The binder covers a mostly helical surface of a bacterial HEPN domain protein, where aromatic and aliphatic side chains lie between loops rich in charged residues.

Target sequence: MRHSRELADVLLRKAEQDEFALDKLIPDPNSPDEIIGFHAQQAIEKMLKAVLASAAVRYRYTHDLVELLDLLRKNSIACPKELEDVTALTPFAAILRYEDEVVQTERPLDRLWARACVRRVRVWAVSAMREKRTD

Starting design, a 93-residue minibinder: DDDDDDDLSEEDKDFFRAFPDGGFERLLEKLENGELNPEGFISGQEMYLKFLQKRLKKAKNKKFRKYLEKQIKMLKKILAEAKKKVEEKKKKQ

All structures and binding effects here are computed predictions, not experimental findings. Each variant is built on, and compared with, the best design so far, called the incumbent. Substituted residues always belong to the binder, and the residues they contact to the target.

What happens with asparagine in place of Arg26, which forms salt bridges to the target's Asp70 and Glu84, and glycine in place of Asn37, which grazes Trp113? The modelled interaction gets much weaker, and the binder cannot be placed reliably. Losing a positive charge beside two acids is a plausible cause, although glycine may also loosen its loop.

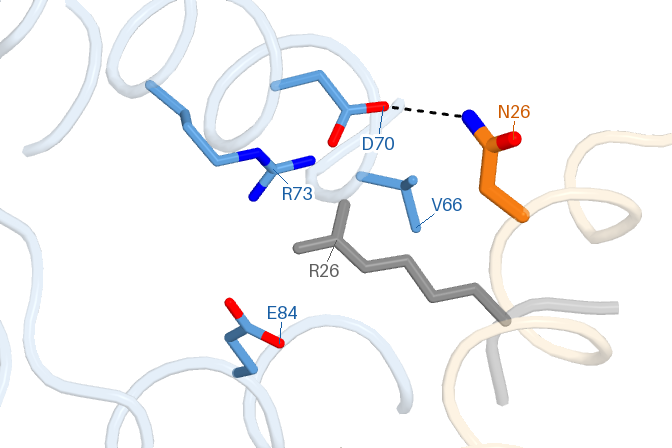
Asparagine in place of Arg26 near the target's Asp70, Arg73 and Glu84, with the old side chain gray, the new one orange and target residues blue. Dashes in these pictures mark polar contacts in a single prediction; a bond that most other predictions lack is treated as absent in the text.

Binder Phe19 lies against His63, Thr90, Ala93 and Ala94, Leu27 brushes Thr87, and Phe51 rests on Ala94, Tyr98 and Glu99. How do isoleucine, glutamine and tyrosine, respectively, fare in their places? The modelled interaction is far weaker, with no dependable pose. Both phenylalanine sites may be sensitive to shape, but the three effects cannot be separated.

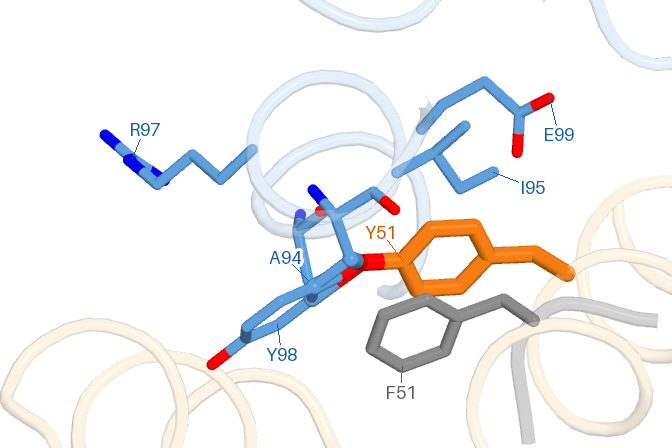
Tyrosine in place of Phe51, near the target's Ala94, Tyr98 and Glu99.

What about glycine in place of Phe19 and leucine in place of Phe51, plus methionine in place of Leu36, which touches Asp85? The modelled interaction weakens, and the placement is uncertain. Removing both rings probably leaves hydrophobic target surface uncovered.

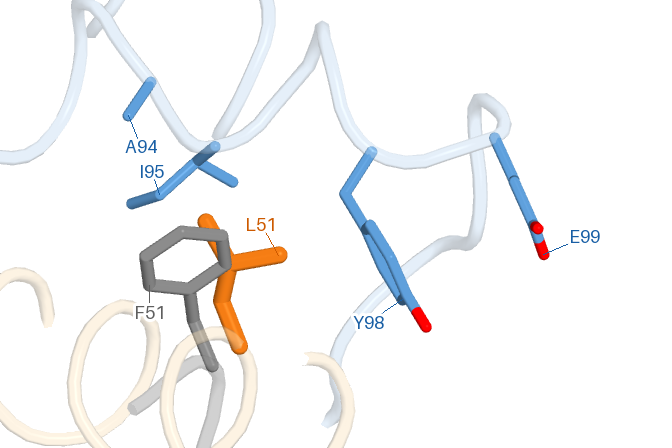
Leucine in place of Phe51, near the target's Ala94, Ile95 and Tyr98.

What follows from lysine in place of Leu36, beside Asp85, and proline in place of Tyr48, which covers Pro91 and Ile95? The modelled interaction gets weaker. Lysine finds no lasting partner. Proline keeps tyrosine's contacts and adds Phe92, but binder Ala18 and Phe19 lose some of their hold on the target's Tyr61–His63 loop. Proline, lacking a backbone hydrogen-bond donor, may distort its helix.

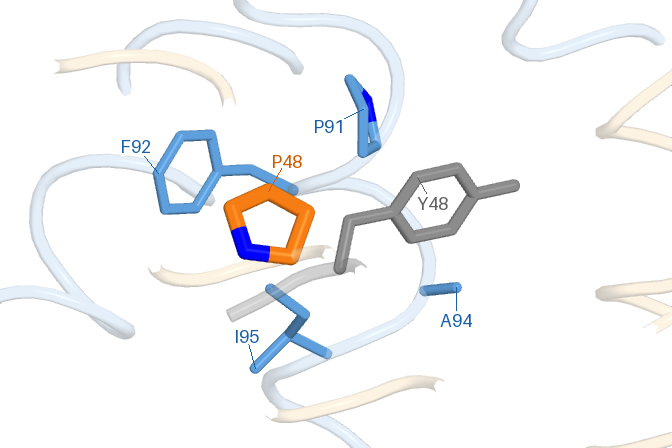
Proline in place of Tyr48, near the target's Pro91, Phe92 and Ile95.

Binder Lys54 pairs with Glu99 and Glu101, and Arg55 hydrogen-bonds to the Tyr98 backbone. What if arginine and phenylalanine, respectively, replace them, with glutamate in place of Leu36? The modelled interaction weakens sharply, leaving no trustworthy pose. Phenylalanine's side chain cannot supply that hydrogen bond, and the target's Asp85 may repel the glutamate.

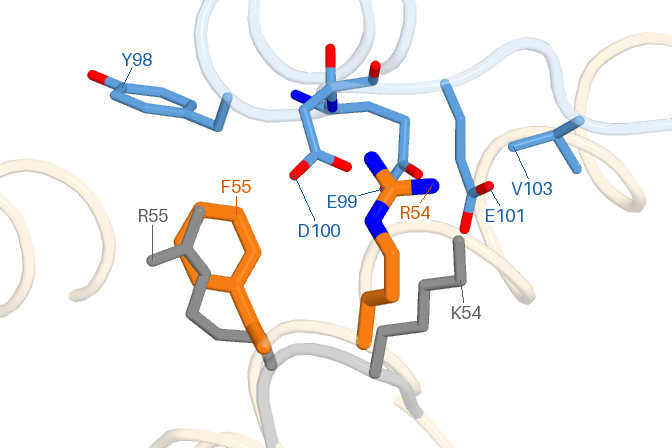
Arginine in place of Lys54 and phenylalanine in place of Arg55, laid onto the earlier pose near the target's Tyr98, Glu99 and Glu101.

Binder Phe15 contacts Ala94 and Tyr98, Gly40 skims Asp110 and Trp113, and Leu75 has no regular partner. What comes of methionine in place of the first and valine in place of the other two? The modelled interaction gets much stronger, and this variant becomes the incumbent. Met15 retains Tyr98, Val40 settles against Asp85 and Trp113, and Val75 stays off the target. Binder Phe19 also gains Tyr98, while Phe41 gains Asp85 and Thr87. Valine plausibly fills space that glycine left empty, though no substitution is tested alone.

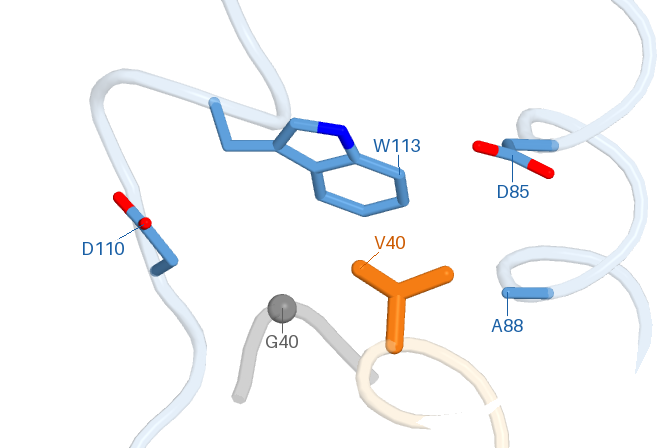
Valine in place of Gly40, near the target's Asp85 and Trp113.

Binder Gly44 just reaches Pro91, Met47 spans Pro91, Phe92, Ile95 and Thr105, and Phe51 covers Ala94, Ile95, Tyr98 and Glu99. How does the helix respond to aspartate, valine and histidine in their respective places? The modelled interaction becomes far weaker and the pose unreliable. A charge and a polar ring probably suit this largely hydrophobic patch poorly.

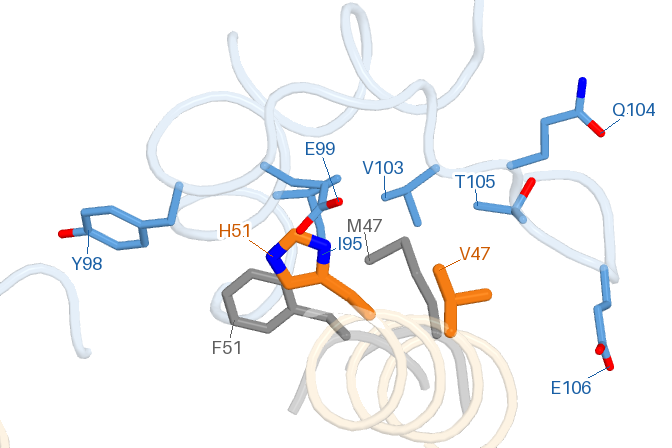
Histidine in place of Phe51 and valine in place of Met47, laid onto the earlier pose near the target's Ile95, Tyr98 and Thr105.

What results from valine in place of Gly23, which grazes Asp64 and Val66, and tyrosine in place of Lys58, which pairs with Glu99? A much weaker modelled interaction. Valine meets Asp64, tyrosine has no consistent contact, and binder Asp14 and Met15 both leave Tyr98. The added bulk may nudge the binder aside, compounding the lost salt bridge.

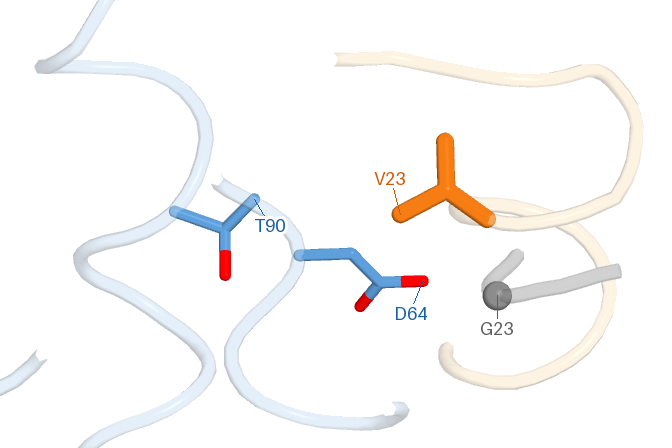
Valine in place of Gly23, near the target's Asp64 and Thr90.

What is the effect of methionine in place of Phe24, which has no lasting target contact, and glutamine in place of Lys30, which bridges to Asp70 and Glu84? The modelled interaction weakens greatly, and no convincing pose emerges. Neutral glutamine cannot form those salt bridges, and Phe24 may support the binder's own fold.

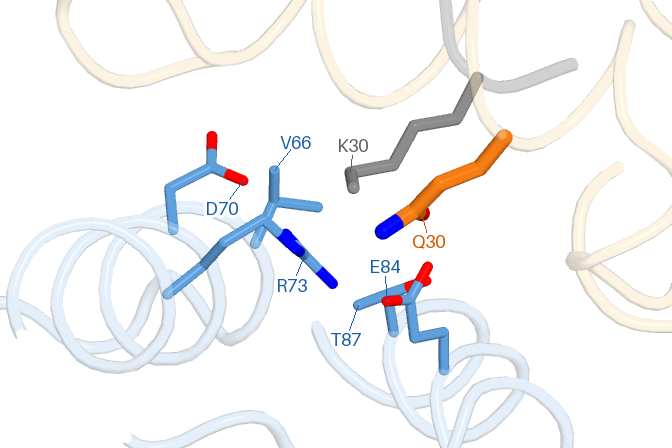
Glutamine in place of Lys30, laid onto the earlier pose near the target's Asp70 and Glu84.

Binder Leu27 now leans on Val66, and Ile42 on Arg107. What do threonine in place of Leu27 and leucine in place of Ile42 do? The modelled interaction gets stronger, making this the new incumbent. Threonine only brushes Val66, and leucine keeps Arg107. Binder Lys83 no longer sits near that like-charged arginine, but otherwise the contacts do little to explain the gain.

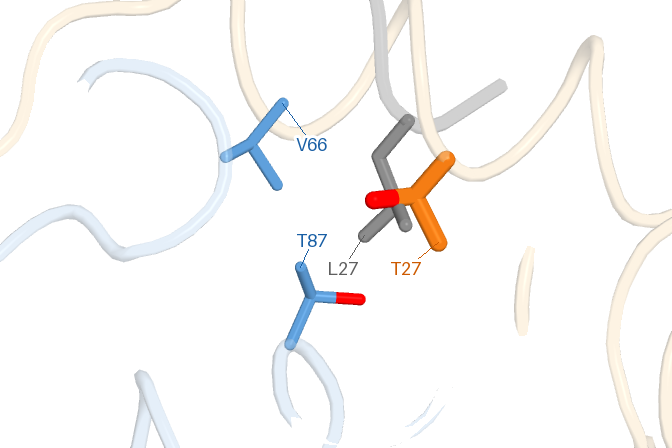
Threonine in place of Leu27, near the target's Val66 and Thr87.

Binder Asp14 hydrogen-bonds to Tyr61 and Tyr98, Ala18 nestles against Tyr61 and His63 while its backbone bonds to Thr62 and His63, and Gln45 skims Pro91. What if they become arginine, isoleucine and glutamate, respectively? The modelled interaction is much weaker. The binder shifts, none of the new residues holds a contact, and its Arg17 loses Arg60 and Tyr61. Larger side chains may prevent close approach to this loop.

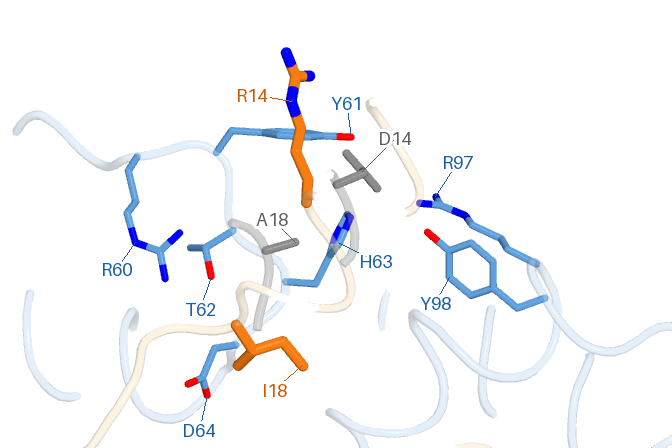
Arginine in place of Asp14 and isoleucine in place of Ala18, near the target's Tyr61, His63 and Tyr98.

How about glutamate in place of that same Ala18, lysine in place of Arg26, which meets Val66 and Asp70, and asparagine in place of Thr27, beside Val66? The modelled interaction gets weaker. Lysine preserves the Asp70 salt bridge, asparagine hydrogen-bonds to Thr87, and glutamate to His63 and Tyr98. However, the backbone-to-backbone bond with His63 disappears, and binder Asp14 loses both tyrosine hydrogen bonds. The new bonds apparently do not repay those lost.

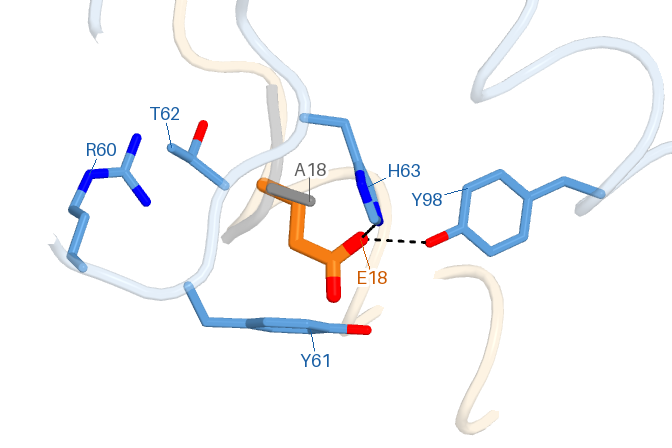
Glutamate in place of Ala18, near the target's Tyr61, His63 and Tyr98.

Binder Pro20 touches Arg60, Leu42 touches Arg107, and Val86 has no regular partner. What happens with glutamate, isoleucine and alanine in their respective places? The modelled interaction ends up far weaker, with the binder's position in doubt. Proline's rigidity may hold its loop in shape, and undoing the earlier leucine substitution may also contribute.

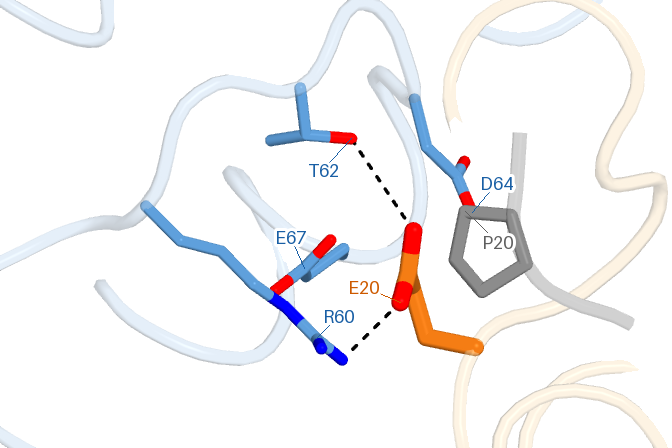
Glutamate in place of Pro20, near the target's Arg60, Asp64 and Glu67.

Binder Glu11 rests on Tyr98, Met47 contacts Glu34, Phe92, Ile95, Val103 and Thr105, and Lys50 touches Val103 and bonds to the Gln104 backbone. What do arginine, serine and valine, respectively, do there? The modelled interaction stays about the same, so the incumbent stands. Serine makes only glancing contacts and valine keeps just Val103, while arginine retains Tyr98, bonds to the Arg97 backbone and pairs with Asp100. Those gains may offset the losses.

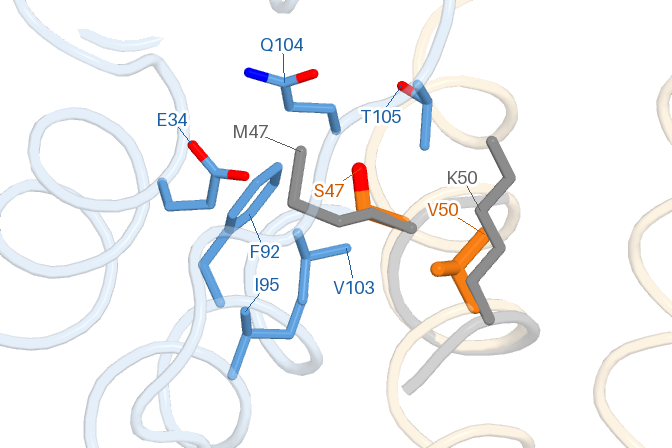
Serine in place of Met47 and valine in place of Lys50, near the target's Ile95, Val103 and Gln104.

And what of arginine in place of that Met47, with glycine in place of Pro20, beside Arg60? The modelled interaction gets much weaker. The binder adopts a different pose, where arginine has no stable partner and glycine grazes Ala93 and Ala94. A long, charged side chain may not fit methionine's site, or the loop may become too flexible.

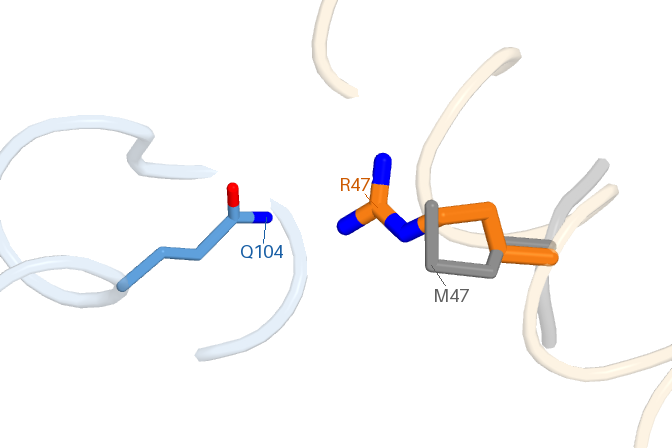
Arginine in place of Met47 near the target's Gln104, with the old binder laid onto the new pose.

What comes of histidine in place of Asp14, the partner of Tyr61 and Tyr98, glutamate in place of Pro20, beside Arg60, and glycine in place of Ser43, which bonds to the backbone of Arg107 and Leu109? Much weaker is the modelled interaction that results. Histidine touches both tyrosines without hydrogen-bonding, glutamate scarcely reaches Arg60, and glycine loses serine's bonds. Missing polar anchors at both sites probably contribute.

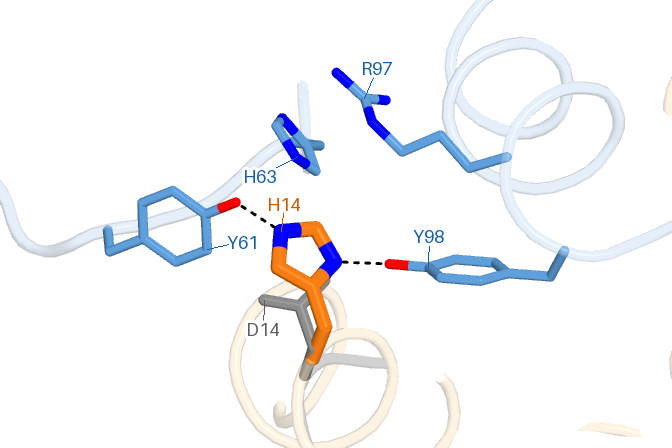
Histidine in place of Asp14, near the target's Tyr61 and Tyr98.

The best design overall therefore carries Met15, Thr27, Val40, Leu42 and Val75. Its modelled interaction is much stronger than the starting design's, and its interface is predicted with confidence.

Final sequence: DDDDDDDLSEEDKDMFRAFPDGGFERTLEKLENGELNPEVFLSGQEMYLKFLQKRLKKAKNKKFRKYLEKQIKMVKKILAEAKKKVEEKKKKQ

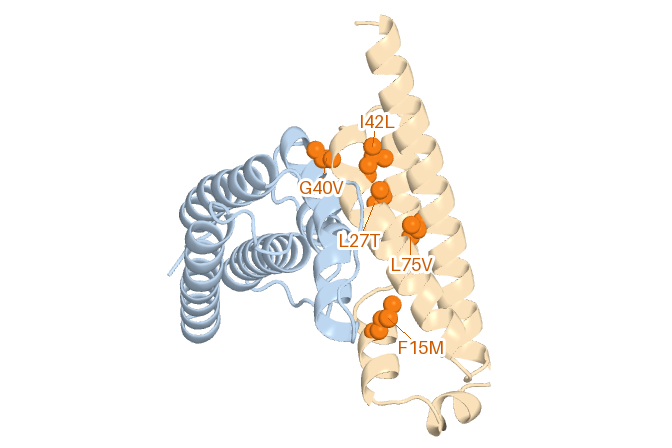
The whole final complex, with the target pale blue, the binder pale orange and side chains that differ from the start as orange spheres.

What, then, does this target want? Because substitutions come in groups, each preference is an inference. The predictions favor hydrophobic cover for the target's Thr90–Tyr98 stretch, supplied by binder Met15, Phe19, Tyr48 and Phe51, and a compact hydrophobic residue at binder position 40 against Trp113. Met47 adds cover, though serine is tolerated alongside other substitutions. The target's Arg60–His63 loop appears to suit a hydrogen-bond acceptor at binder position 14, a small residue at 18 and proline at 20.

Around the edges, the predictions favor positive charges at binder positions 26, 30 and 54 facing target acids, Arg55 bonding to the Tyr98 backbone, and Leu42 and Ser43 beside Arg107. They argue against bulk at binder positions 18 and 23, charge at 44 or 47, proline at 48, and giving up established hydrogen bonds merely to add new contacts.